Q: The target is an ester cyclase from Streptomyces: MNHLEQLYRRWLQDFWGGDFEVAQDILTPGFVGHWPGQDVHGPGGAIEQVEQSHACFSDINTTLDVGPLVDGSLVAARWTFHGSYRGGIPGATAPAGTRIGFTGHDLFRAEGDRFAEYWVVSDVLGMMTRLGALGG

The starting nanobody is: EVQLVESGGGLVQTGDSLRLSCAASGSDVGHLVMAWFRQAPGKQRELVARVVDEDTTRYADFAKVRFTISRDTAKQTVYLQMSSLRPEDTAVYYCAVEPFGLSYWGQGTQVTVSS

Backbone model:
């Protein structure tokens, strides 16, 4: 298995599964993550993003649909997030416990043995629609 | 519908302390990540502190020593205790709830620190 493929699988399954110490091992200190609407800096910034997901959902399981595809220092993949909604998202009408899934795409650029830059697009609209948050 | 209402701002002197409150209504947000941000005139909004869960808080560098964030989940309220205030702390302070990388804001409370 390619080293970058192994890094990506640690990102998708270990890190997003709640093993936050993994971030220091797989991301450079100067890491920049391009989430929709904001840039996130360093392994600490990435940890904050995952913490927000775990605050909203329990029983998180993210499955790999396509890839990871590796080309030089770039890694790309398509995933599906699964989780049980914990309630509290403003505007959402779904009850706590509602099971949801949505898809996204990751793109990473590596420097040496770690990821230095990250772009993500995810189907947040689909997620919010399934939770009933777009009615108003 | 969730509403976030900040309070506790005002005019104070350099060296004073001030406690801001943010009351949430409309849904149970006590398990979500909540934060305080501030925006000084002519500057971009910047993070002050986050409360992630009851045992985990995170601070901007300028806030680490002088400010304390806390949460009372039973009251759906987040606090920011500010100490040793300086003129550069003058800003509108905003409360936020941050579900899944989104941000929902209060209307803000003005803090003005005079010399």

A: All structures and binding outcomes here are computational predictions, and none has been measured.

Q: Which direction does predicted affinity move with the binder substitution R50I?

A: Downward, by prediction, so the start remains the incumbent. A long, positive CDR2 side chain becomes a branched hydrophobic one. Neither design docks reliably, so contacts cannot explain the loss.

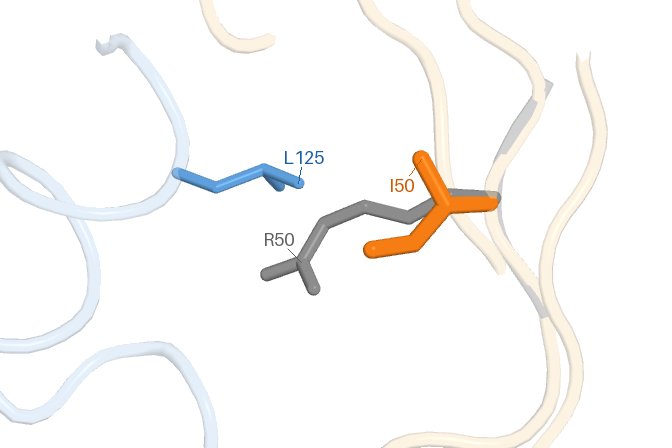
R50I near target L125, with the old binder laid onto the new pose, the old side chain gray, the new one orange and the target blue. These views use one predicted model apiece and draw its polar contacts as dashes; the text counts only contacts that most of the models share.

Q: Is the D28N, R50A, P99I, F100S mutant expected to bind less well than the incumbent?

A: Yes, weaker binding is predicted. It removes a charge each from CDR1 and CDR2, and a rigid proline and an aromatic ring from CDR3. The binding geometry is still uncertain, and no single substitution can be blamed.

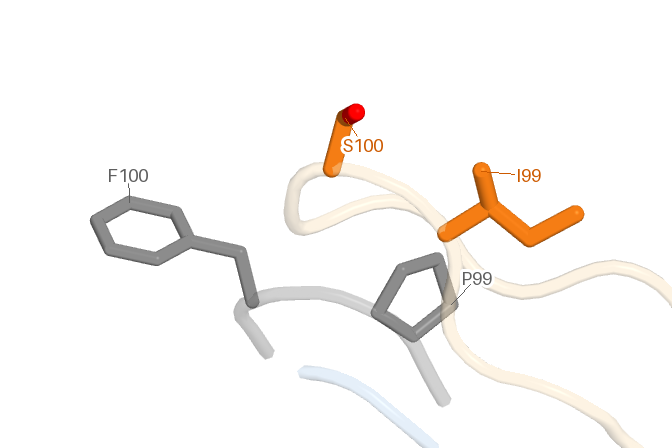
F100S and P99I, with the old binder laid onto the new pose and no target residue close enough to draw.

Q: Is the S27R, D28N mutant modelled as a stronger binder than the incumbent?

A: No, it is predicted to be weaker. Both substitutions make CDR1 more positive, but there is no dependable pose to show what that charge meets.

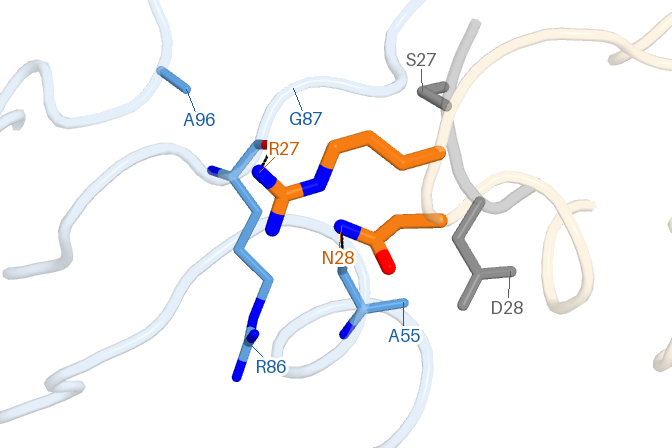
S27R and D28N with target A55, R86, G87 and A96, the old binder laid onto the new pose.

Q: Quick question: does L32I improve predicted binding?

A: No, computed binding stays about the same, and L32 is kept. This CDR1 swap preserves size and hydrophobicity while moving a branch point, and the placement remains unresolved.

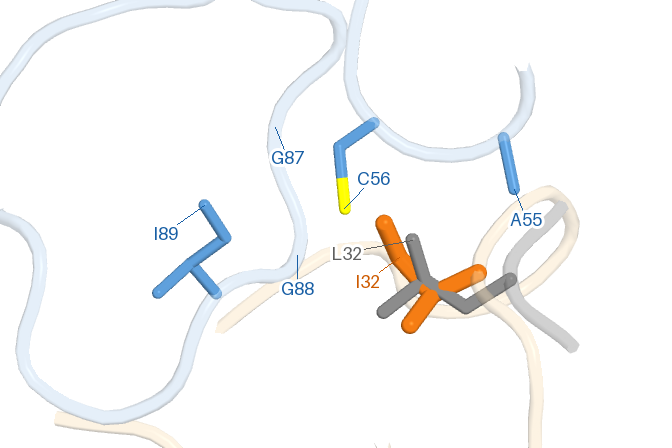
L32I with target A55, C56, G87, G88 and I89.

Q: Assess whether Y104I is expected to gain or lose affinity.

A: It is predicted to lose affinity. CDR3 gives up a ring and a hydroxyl, though neither model is certain enough to identify a lost contact.

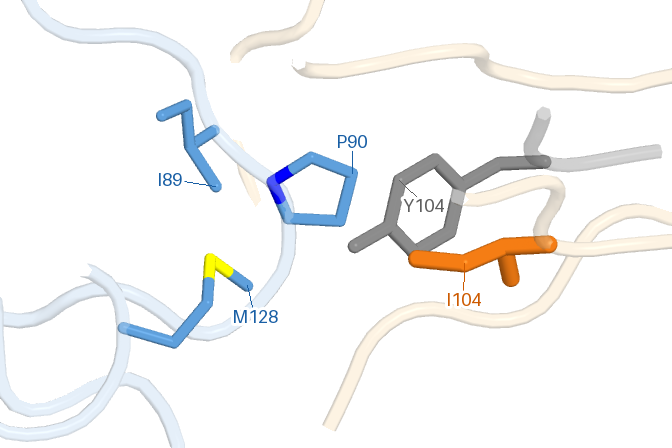
Y104I with target I89, P90 and M128.

Q: Which way does computed affinity move with R58K?

A: Downward in the prediction, leaving the start as incumbent. Lysine keeps this CDR2 position positive, so arginine's reach or hydrogen bonding may matter, but no reliable contacts confirm that.

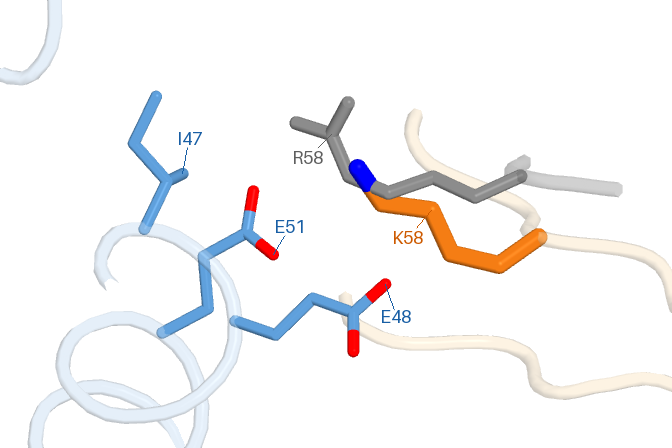
R58K with target I47, E48 and E51.

Q: Would F100I be expected to weaken binding?

A: No, better binding is predicted, and this mutant becomes the incumbent. The nanobody now takes a well-defined pose, with I100 in CDR3 against target S53, C56, F57 and M127. That largely nonpolar patch suits a hydrophobic side chain. Without a reliable earlier pose, the advantage over phenylalanine is unexplained.

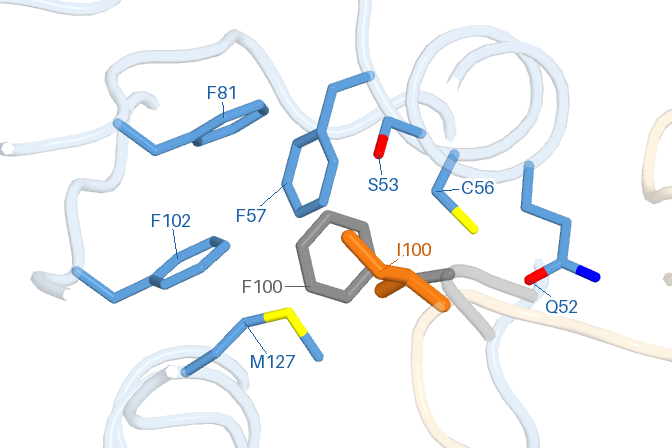
F100I with nearby target residues, including S53, C56, F57 and M127.

Q: Is the L32R, V52F, R58P, L102K mutant modelled as stronger than the incumbent?

A: No, it is predicted to be far weaker, and the defined pose disappears. In the incumbent, binder L32 touches target C56 and G88, and binder L102 touches target M128. Target E51 lies against binder V52 and forms a salt bridge with binder R58. The mutant puts charges at two hydrophobic contacts, adds bulk at 52 and removes the bridging arginine. Any of these could contribute.

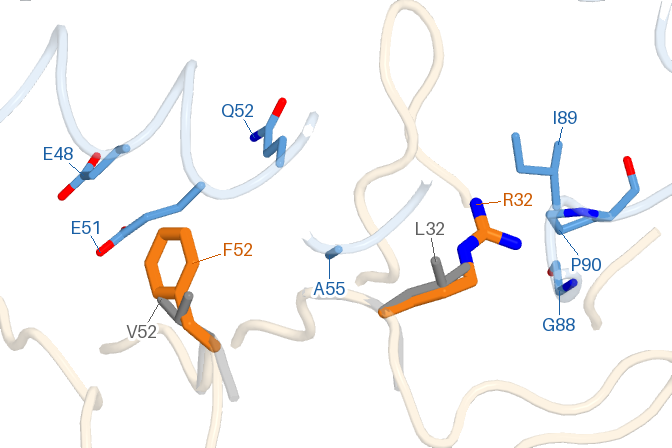
L32R and V52F laid onto the earlier design's pose, with target residues including E51, Q52, G88 and I89.

Q: Are V33I and P99F together expected to make it bind better?

A: Yes, predicted binding goes up, and both are carried forward. In CDR1, V33 touches only target Q52, whereas the longer I33 also reaches E51 and A55. In CDR3, P99 touches target I89, and F99 extends that contact to P90 and M128. Binder I100 and G101 gain backbone hydrogen bonds to target Q52, while binder L102 loses its contact with M128. Fuller packing and a resettled loop may explain the gain, but the substitutions' shares cannot be separated.

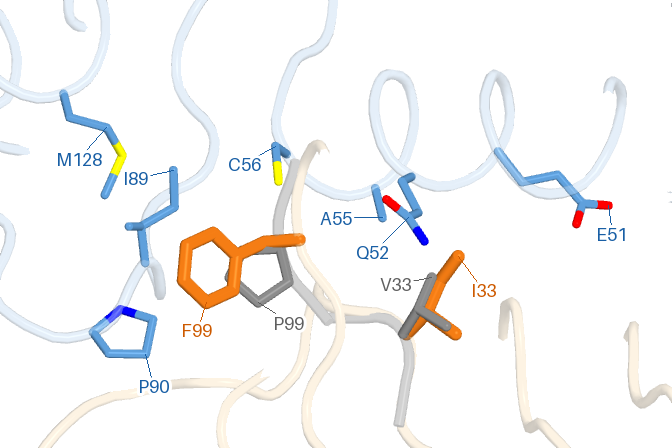
P99F and V33I with target E51, Q52, A55, C56, I89, P90 and M128.

Q: Is I33Y expected to gain or lose affinity?

A: A large loss is predicted, so I33 stays. Isoleucine fits against the target helix at E51, Q52 and A55, while the tyrosine mutant has no settled placement. The ring is probably too large for that space.

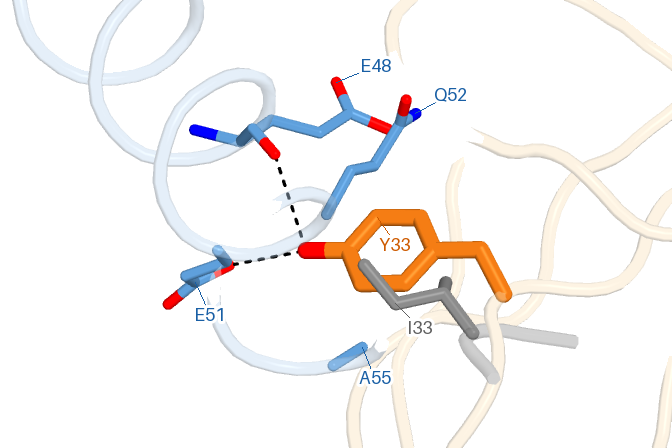
I33Y with target E48, E51, Q52 and A55.

Q: Which direction does computed affinity move with S27R and I100F?

A: Sharply upward, by prediction, making this the incumbent. Binder S27 only grazes target G88 and I89, whereas R27 rests on G88 and hydrogen bonds to the backbone of A92. The restored binder F100 keeps isoleucine's packing partners and its backbone bond to target Q52. Binder R58 also gains contact with target E48.

Arginine's reach is a plausible contributor, but neither substitution is isolated here. S27R fares worse alongside D28N in the starting design, where isoleucine also beats phenylalanine at 100, so context seems to matter.

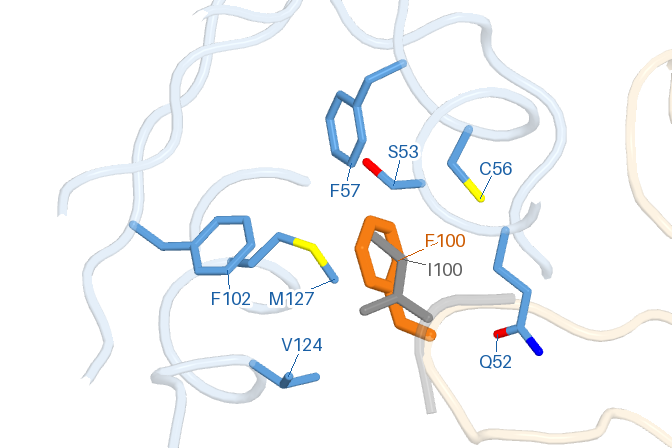
I100F with target residues including Q52, S53, C56, F57 and M127.

Q: Would the D28N, V52I mutant be expected to bind less well?

A: Yes, weaker binding is predicted, and neither substitution is adopted. Binder position 28 still just brushes target G88, and position 52 still meets target E51. The losses appear elsewhere: binder R27 no longer rests on target G88, nor binder R58 on target E48. This suggests an indirect effect on neighboring side chains.

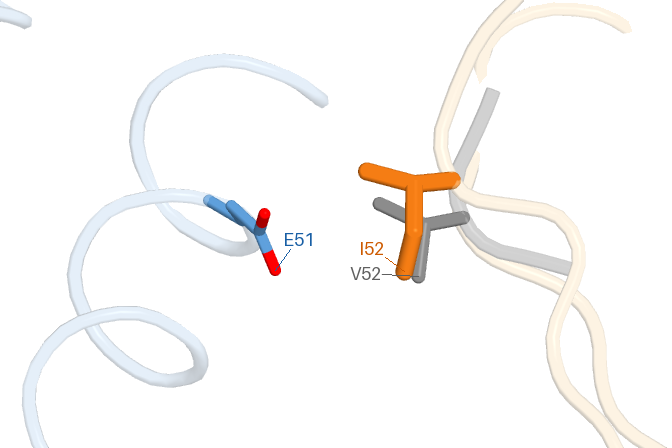
V52I beside target E51.

Q: Is the L32I, R50S mutant predicted to be a stronger binder?

A: No, it is modelled as far weaker, with no reliable pose. The incumbent's L32 contacts target C56 and G88, and its R50 forms a salt bridge with target E48, which serine cannot replace. That is a plausible cause, although L32I's neutral result in the starting design does not clear it here.

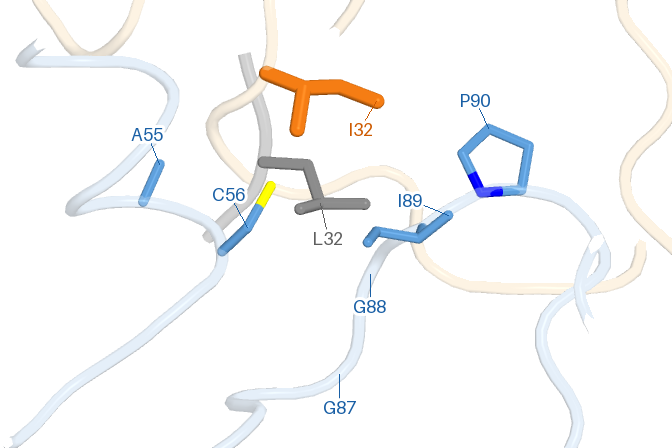
L32I with target A55, C56 and the loop from G87 to P90.

Q: Does R58N improve computed binding?

A: No, predicted binding is far worse, so R58 stays. The arginine lies against target E48 and forms a salt bridge with E51, while the short, neutral asparagine scarcely reaches either. Binder R27 also loses its packing against target G88. Given that lysine falls short in the starting design, this acidic patch seems to favor arginine's shape as well as its charge.

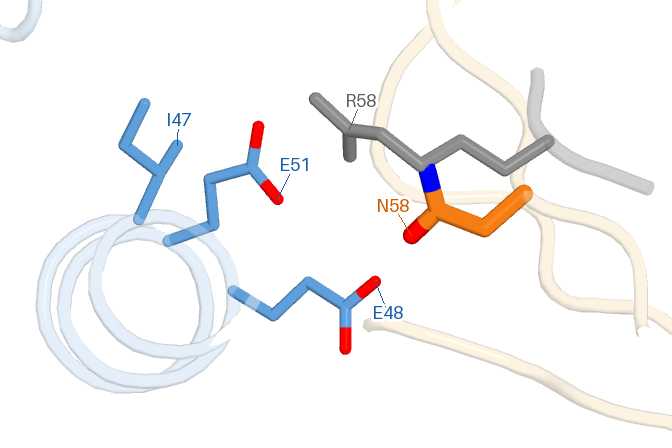
R58N with target I47, E48 and E51.

Q: Assess whether the V52I, D55S, L102Q, S103G mutant is expected to gain or lose affinity.

A: It is predicted to gain, and it becomes the incumbent. Binder I52 meets target E51 just as valine does. Binder positions 55 in CDR2 and 102 and 103 in CDR3 make no consistent target contact before or after, and R58 loses its packing against target E48. The contacts therefore do not explain the gain. Removing D55's negative charge might ease the approach to the acidic helix, but no substitution can be credited alone.

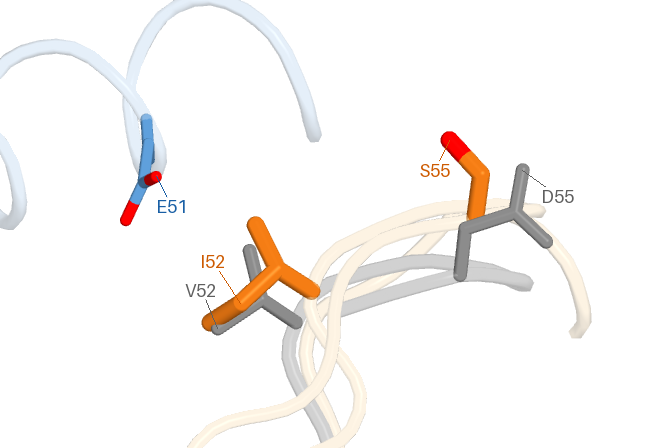
V52I and D55S with target E51.

Q: Which design is best overall?

A: That last mutant, which has a confidently modelled interface and is predicted to bind far better than the start. It carries S27R, V33I, V52I, D55S, P99F, L102Q and S103G: EVQLVESGGGLVQTGDSLRLSCAASGRDVGHLIMAWFRQAPGKQRELVARVIDESTTRYADFAKVRFTISRDTAKQTVYLQMSSLRPEDTAVYYCAVEFFGQGYWGQGTQVTVSS

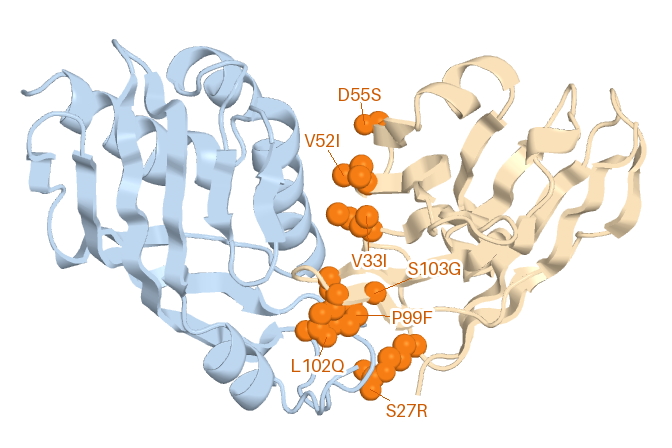
The whole final complex, with the target pale blue, the binder pale orange and side chains that differ from the start as orange spheres.

Q: What does this target want from a binder?

A: The predictions favor a hydrophobic center with charged residues alongside. Binder F100 covers target S53, C56, F57 and M127, and binder F99 covers target I89, P90 and M128, while the backbone at binder 100 and 101 hydrogen bonds to target Q52. Medium-sized aliphatic side chains suit binder 32, 33 and 52.

Along the target loop from R86 to A92, binder R27 and H31 provide packing and hydrogen bonds to the backbone. Binder E1 bonds to the backbone of target G91, and binder V2, V97 and Y104 gather around target P90. At the acidic helix, the predictions favor binder R58 opposite target E51. They also favor keeping binder R50, although its bridge to target E48 is not among the final contacts.

They argue against tyrosine at binder 33, replacing either CDR2 arginine, and isoleucine at 104. Every mutant containing D28N also fares worse, as does the one with charges at 32 and 102, but those substitutions never appear alone.